The binder, an antibody Fv, covers a largely helical surface and its neighbouring loops on a phage tail assembly chaperone from Rhizobium. Nobody has measured binding here: every structure and outcome is a computed prediction.

Target sequence: MTAKKVILTSLKADLDREKKGDWIPFPDWEGVKFNVSALTLPEYETARGLMFQRLQKTYGDAPVPTEVLNAELGQLYAEHILHGWEGLDEEYSPEHALATLSNPEYRVVVQAVGWCAAKISQIEAKYTAAEGGNSSPPSVTG

Starting design: VH: QITLKESGPTLVKPTQTLTLTCTFSGFPLNSALDAVSWIRQPPGKALEWLASIEHKDEKFYNPSLKSRLTVTKDTSKNQVVLTMTNMDPVDTATYYCARIFQFTPDYWGQGTLVTVSS VL: DIQMTQSPSSLSTSVGDRVTITCRASQDVNPFLAWYQQKPGKAPKLLIYDAMILQSGVASRFSGSGSGTDFTFTISSLQPEDVATYFCQQGNDDRWTFGQGTKLEIK

Predicted complex (target, then binder):
């Protein structure tokens, strides 16, 4: 039996889309979509690194509380990753997004934005055989 | 409290089909945020991802093993089932199920050792 | 196939010492890199995901850094309960692979 081959061009990222962002639907909430950049964005990576340096200084060997970590990530998403939303009953603005994503009570929105940001950089390998399939574990497919 | 537990036979003969059940609680597997995966670890060796299934029944398989694997779910029972055909002694391993959250297996079952021998 | 190369394969050091373990991916996996602790006969425990993010309930003495293909796991001050095997995992959507591990012991 002839072995399947991976199509090289199917492994190609869309770097411009990842940088500028695009609208990604969140499957759990019909009609809701977020405009997001990829989590590989250099300014986001730098800001995340600085956030962890600060948390390390604050907590030392103690665990960072989940609510603190979620709020800190939400702030980074609002500042660097999230550029718009549709399908929510309140309008997007940078200030509104920051207030929402930094608020621990909106942790589910932070999770949804993170999911969409992970989705935008998702690579799906394609194969030369008639039967193709996903080779990566599903954490972003809905 | 999220928990997962693997169940099934601990001894399988070569060429037989292995069926393992993952019973989970603490998450409903009804969100794009959650999936369940099967991962195995041969004695003394690295972990190997086998298969995953998410809430809309989309399935993902390790391509080197895809022809031998089937994963299904029954969300009414909080169960995910792995079937692996044509077992061989090299498939002897501890088999884990794990919850996947945002690309990462964050909660693991205790695992079940499956020995494949005559 | 993305291969994960961990170093060192084993490490013996003293309580209170700083521990550093590296993981190199054969291609860019950023940010989908995780670190696990596994004690004998137990399931892996997630410590760090997305290269740097501490899992809920994990002590701050554990940290991760790096991007692209080169990643570092650090224990800032080794404790007796940290004796375990540590390994990385890439979660890029090509194919999940795991490092073969670093066995950490106390002198």
């Amino acid at each position: 039996m002839t072995a399947k081959k991976v199509i090289l061009t199917s492994l190609k990222a869309d770097l411009d889309r990842e940088k500028k962002g695009d609208w990604i639907p969140f499957p759990d909430w019909e009609g809701v979509k977020f405009n997001v950049s990829a989590l590989t964005l250099p300014e986001y990576e730098t800001a995340r690194g600085l956030m962890f340096q600060r948390l390390q200084k604050t907590y030392g060997d103690a665990p960072v509380p989940t609510e603190v970590l979620n709020a800190e990530l939400g702030q980074l998403y609002a500042e660097h990753i999230l550029h718009g939303w549709e399908g929510l009953d309140e309008e997007y603005s940078p200030e509104h997004a920051l207030a929402t994503l930094s608020n621990p009570e909106y942790r589910v929105v932070v999770q949804a934005v993170g999911w969409c940001a992970a989705k935008i950089s998702q690579i799906e390998a394609k194969y030369t055989a008639a039967e193709g399939g996903n080779s990566s574990p599903p954490s972003v497919t809905g | 409290q999220i928990t997962l537990k693997e169940s099934g036979p601990t001894l399988v003969k070569p060429t037989q089909t292995l069926t393992l059940t993952c019973t989970f609680s603490g998450f409903p597997l009804n969100s794009a945020l959650d999936a369940v995966s099967w991962i195995r670890q041969p004695p003394g060796k690295a972990l190997e991802w086998l298969a995953s299934i998410e809430h809309k029944d989309e399935k993902f398989y390790n391509p080197s093993l895809k022809s031998r694997l089937t994963v299904t779910k029954d969300t009414s029972k909080n169960q995910v089932v792995l079937t692996m055909t044509n077992m061989d002694p090299v498939d002897t391993a501890t088999y884990y199920c794990a919850r996947i959250f945002q690309f990462t297996p964050d909660y693991w079952g205790q695992g079940t050792l499956v020995t494949v021998s005559s | 196939d993305i291969q994960m190369t961990q170093s060192p394969s084993s490490l013996s050091t003293s309580v209170g010492d700083r521990v550093t373990i590296t993981c190199r991916a054969s291609q860019d996996v950023n940010p989908f890199l995780a670190w696990y602790q596994q004690k004998p006969g137990k399931a892996p425990k997630l410590l760090i995901y997305d290269a740097m993010i501490l899992q809920s309930g994990v002590a701050s003495r554990f940290s991760g850094s790096g991007s692209g293909t080169d990643f570092t796991f650090t224990i800032s001050s080794l404790q007796p309960e940290d004796v375990a095997t540590y390994f990385c995992q890439q979660g890029n959507d090509d194919r999940w692979t795991f490092g073969q591990g670093t066995k950490l012991e106390i002198k």

Numbering runs sequentially along each chain, without an antibody scheme. At the start, the heavy chain meets target F26 to D28 and the helix bearing W115, while the light chain reaches target R48, F52, L69, A118 and Q122. Each round compares a variant with the incumbent, the best design so far.

## Round 1: CDR-H1

Heavy-chain S31K: keep or toss? Toss; predicted binding worsens sharply. Serine hydrogen-bonds to target D28, whereas the lysine variant cannot be placed reliably. Lysine might seem a natural partner for aspartate, but this spot probably suits a short polar group.

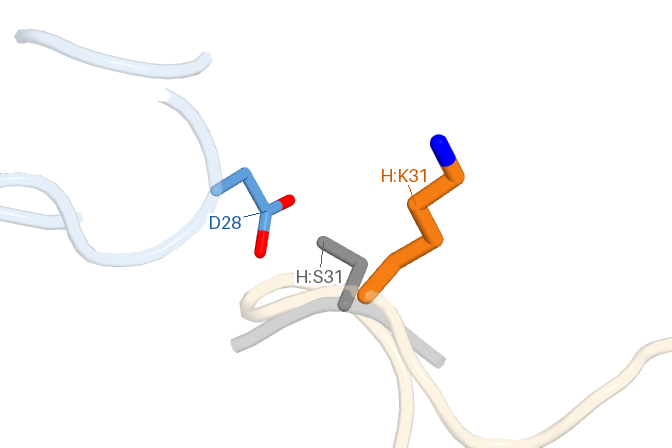
Heavy-chain S31K beside target D28, with the old side chain gray, the new one orange and target residues blue. Here and below, any dashes link polar atoms that lie close in one sampled model; only those that persist from model to model count as bonds in the text.

## Round 2: CDR-L3

What impact does light-chain R95V have on binding strength? It is predicted to be about the same, so the incumbent stays. Neither residue holds a lasting target contact. The binder shifts, gaining packing between light-chain N30 and target R48 but losing a hydrogen bond from heavy-chain Q102, changes that may cancel.

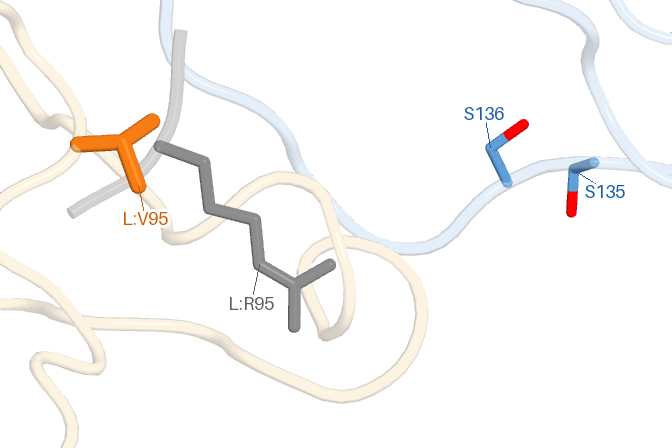
Light-chain R95V with target S135 and S136.

## Round 3: CDR-H1

Does heavy-chain A32H raise binding? It doesn't; computed binding falls steeply. Alanine nestles against target P27 and W115, while its backbone hydrogen-bonds to target D28 and W115. Histidine yields no trustworthy arrangement, suggesting that its ring is too bulky here.

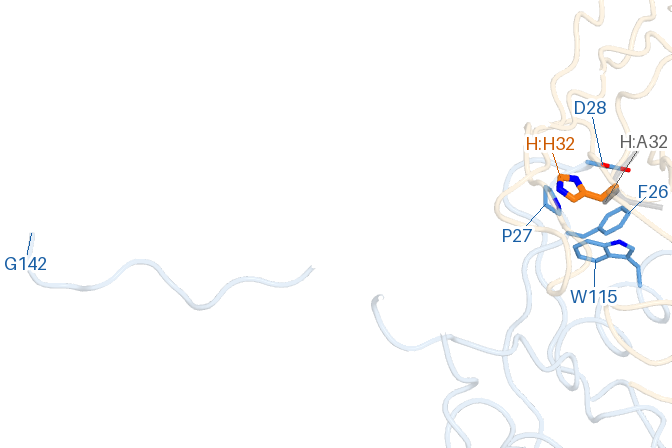
Heavy-chain A32H with target F26, P27, D28 and W115.

## Round 4: CDR-L2

Is this binder improved by light-chain M52I? It appears not; predicted binding hardly changes, and methionine stays. The binder shifts, and packing against target F52 gives way to packing against target R48, apparently an even trade.

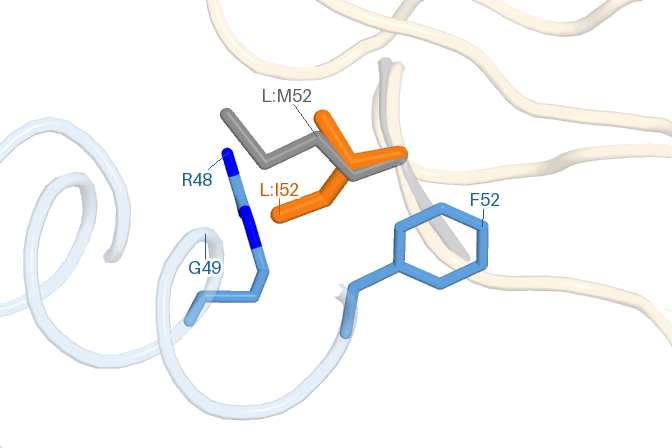
Light-chain M52I with target R48, G49 and F52.

## Round 5: CDR-H3

With heavy-chain Q102M, is binding increased, decreased or unchanged? Greatly increased, in the prediction, and this variant becomes the incumbent. Glutamine hydrogen-bonds to the backbone of target Q111; methionine instead lies against target W115. A flexible, nonpolar side chain plausibly suits that broad aromatic ring. The binder also moves, bringing light-chain D28 against target T40.

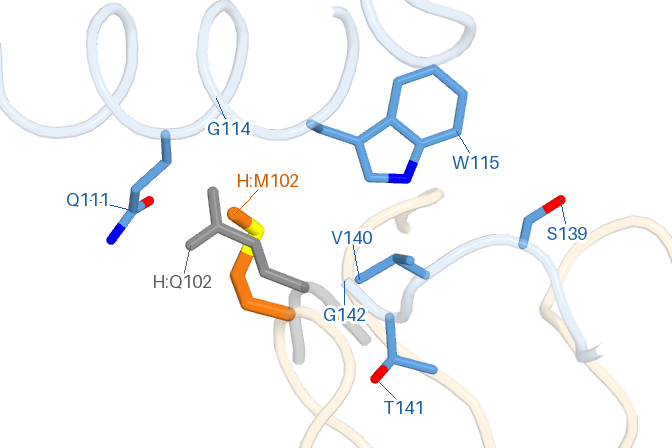
Heavy-chain Q102M with target Q111, G114 and W115.

## Round 6: CDR-H1

Should we expect heavy-chain D34K to leave binding intact, or change it? Expect it roughly intact, so the incumbent stands. Aspartate has no stable target partner, and lysine only grazes target T141 and G142 as the binder shifts. So little contact may explain why reversing the charge is tolerated.

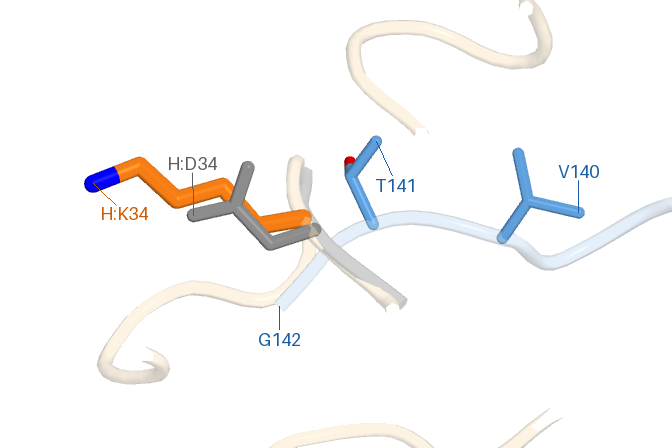
Heavy-chain D34K with target V140, T141 and G142.

## Round 7: CDR-H3

Heavy-chain M102T: keep or toss? Toss; modelled binding is far worse. Threonine rests against target Q111 instead of W115. The shifted binder gains a salt bridge but loses three light-chain packing contacts. Since glutamine also fares poorly, the position seems to need both reach and nonpolar character.

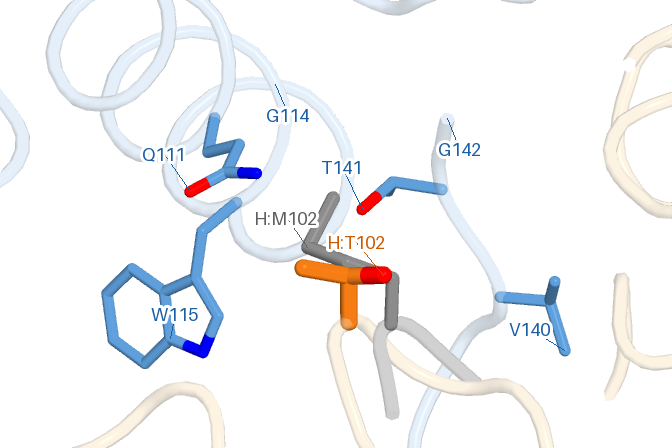
Heavy-chain M102T with target Q111, G114 and W115.

## Round 8: CDR-H3

How does heavy-chain F101T affect binding strength? Predicted strength decreases greatly. Phenylalanine only brushes target Q111, and threonine makes no consistent contact, so the direct contacts do not explain the size of the loss. Perhaps the ring supports the loop's shape: the binder moves, losing light-chain packing against target T40 and E45, and new salt bridges to target K119 and D61 do not rescue it.

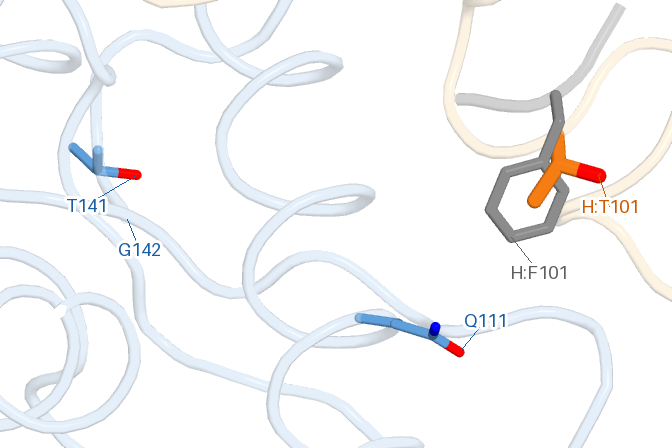
Heavy-chain F101T with target Q111, T141 and G142.

## Round 9: CDR-L3

Does light-chain N92F raise binding? It does in the prediction, and the swap joins heavy-chain Q102M in the incumbent. Asparagine scarcely reaches target Q122. With the binder repositioned, phenylalanine packs against target T40 and gains a backbone hydrogen bond with target Q122. The larger ring probably covers surface that asparagine leaves open.

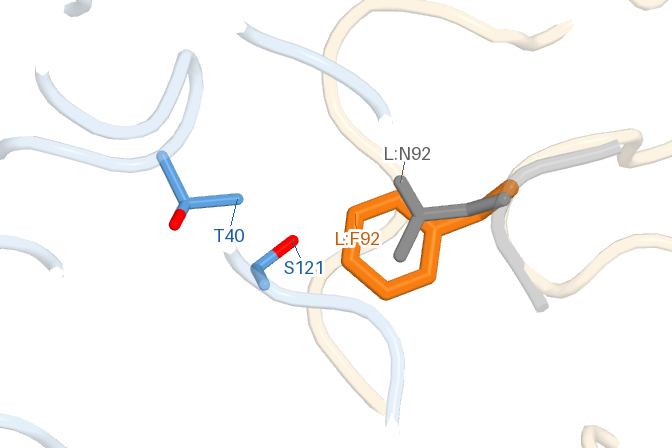
Light-chain N92F with target T40 and S121.

## Round 10: CDR-L3

Should we expect light-chain D94H to preserve binding, or change it? Expect a change for the worse. Both residues hydrogen-bond to target Q122, and histidine also packs against it, but only aspartate forms a salt bridge with target K119. Losing that charge pair is the likely cost. Heavy-chain F103 also leaves target K119, and light-chain F92 loses its backbone hydrogen bond.

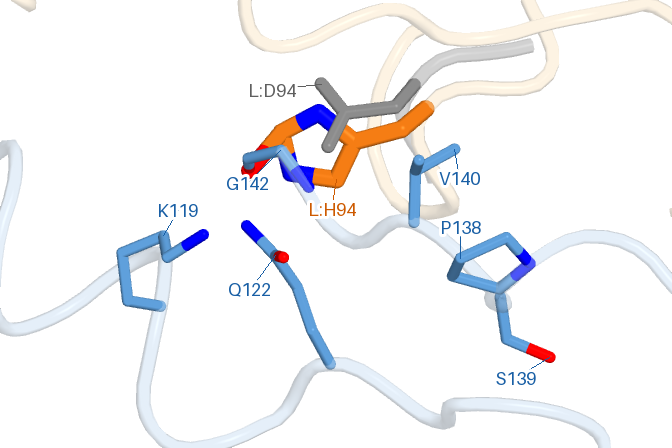
Light-chain D94H with target K119 and Q122.

## Round 11: CDR-H1 and CDR-L3

Is the binder improved by heavy-chain A32L together with light-chain R95G? It appears not; predicted binding worsens greatly. In the incumbent, the alanine fits against target P27 and W115, and the arginine has no persistent target contact; the variant cannot be positioned with confidence. Rounds 2 and 3 make crowding by leucine the likelier cause, but glycine could loosen its own loop, and neither swap is tested alone.

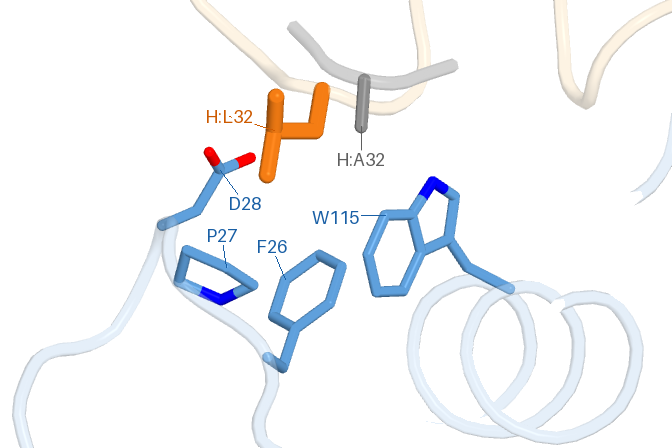
Heavy-chain A32L with target F26, P27, D28 and W115.

## Round 12: CDR-L2

Does light-chain I53M leave binding increased, decreased or unchanged? Decreased, as computed. Isoleucine touches both target F52 and L69, while methionine keeps only L69. Light-chain N30 and S60 also lose hydrogen bonds to the target backbone. Being nonpolar seems insufficient here; the branched shape may matter.

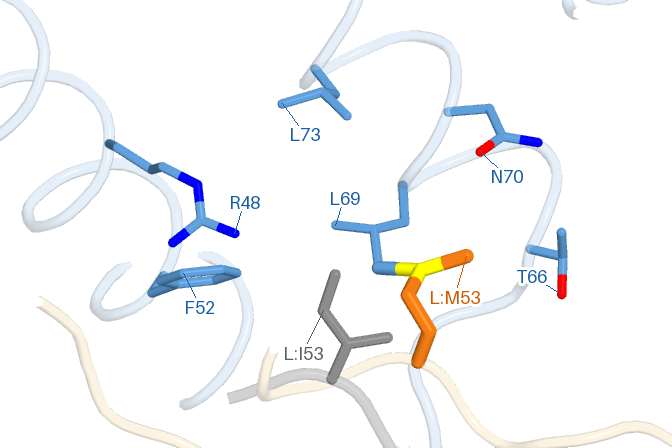
Light-chain I53M with target F52, T66 and L69.

## Round 13: CDR-L2

Light-chain I53R: keep or toss? Toss; predicted binding worsens. Arginine retains target L69 and adds a hydrogen bond to target N70, while the binder shifts and trades several other contacts. Like methionine, it gives up target F52, which supports the idea that spanning both hydrophobic residues is useful.

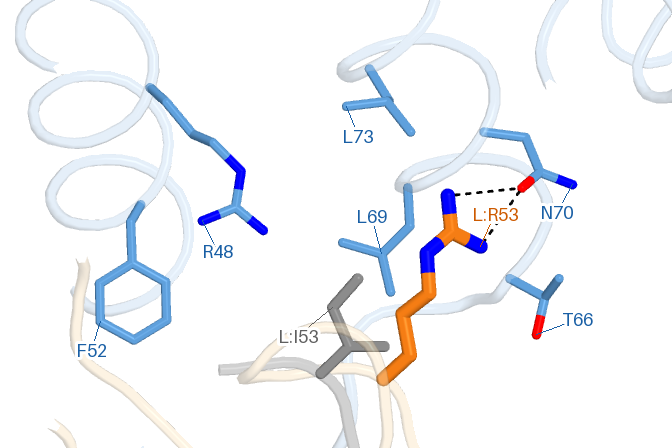
Light-chain I53R with target F52, L69 and N70.

## Round 14: CDR-L1 and CDR-L3

What do light-chain P31H and W96Y together do to binding strength? Predicted strength increases, and both are carried forward. Proline contacts target L39, whereas histidine settles against target F52 and L73, a plausible home for a flat ring. Neither residue at light-chain 96 contacts the target steadily. As the binder shifts, light-chain D28 exchanges packing on target T40 for a salt bridge with target R48, and light-chain R18 pairs with target D61. Histidine has the more visible role, but the credit belongs to the pair.

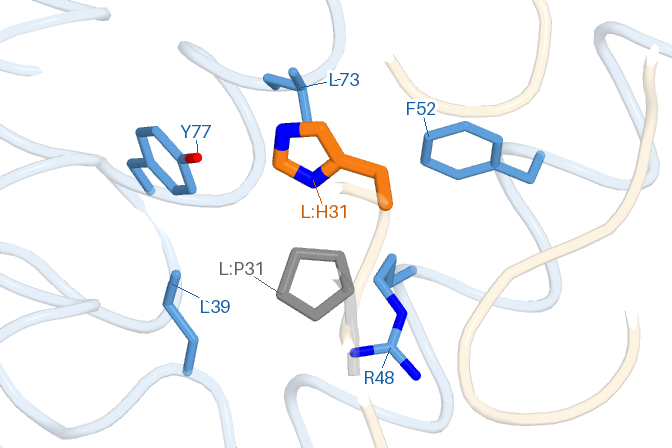
Light-chain P31H with target L39, F52 and L73.

## What does this target want?

The best design in the series carries heavy-chain Q102M and light-chain P31H, N92F and W96Y, and its predicted binding is far better than the start's.

Final design: VH: QITLKESGPTLVKPTQTLTLTCTFSGFPLNSALDAVSWIRQPPGKALEWLASIEHKDEKFYNPSLKSRLTVTKDTSKNQVVLTMTNMDPVDTATYYCARIFMFTPDYWGQGTLVTVSS VL: DIQMTQSPSSLSTSVGDRVTITCRASQDVNHFLAWYQQKPGKAPKLLIYDAMILQSGVASRFSGSGSGTDFTFTISSLQPEDVATYFCQQGFDDRYTFGQGTKLEIK

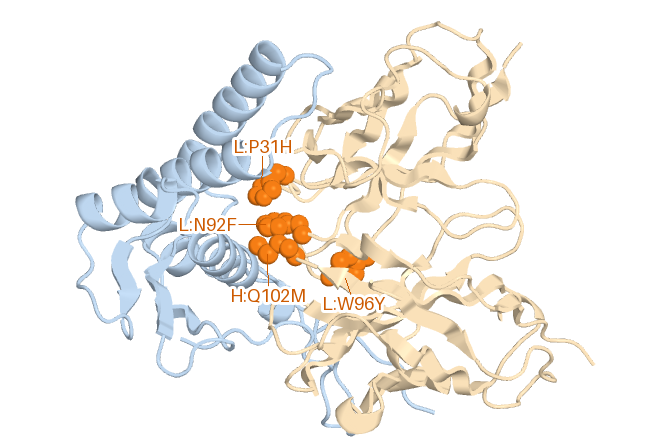
The final complex, with the target pale blue, the binder pale orange and side chains that differ from the start as orange spheres.

Around target D28 and W115, the predictions favor a short hydrogen-bonding residue at heavy-chain 31, a small one at 32 and a long nonpolar one at 102. They also favor phenylalanine at heavy-chain 101, despite its scant contact. Heavy-chain L33 and F103 add packing against target W115, though neither is varied.

On the light chain, they favor branched, hydrophobic I53 near target L69, an aromatic ring at 92 against target L39, T40 and A118, and a negative charge at 94 facing target K119. Light-chain H31, against target F52 and L73, is favored in combination with light-chain Y96.

They argue against bulk at heavy-chain 31 or 32, threonine at heavy-chain 101 or 102, longer side chains at light-chain 53, and giving up the salt bridge at light-chain 94.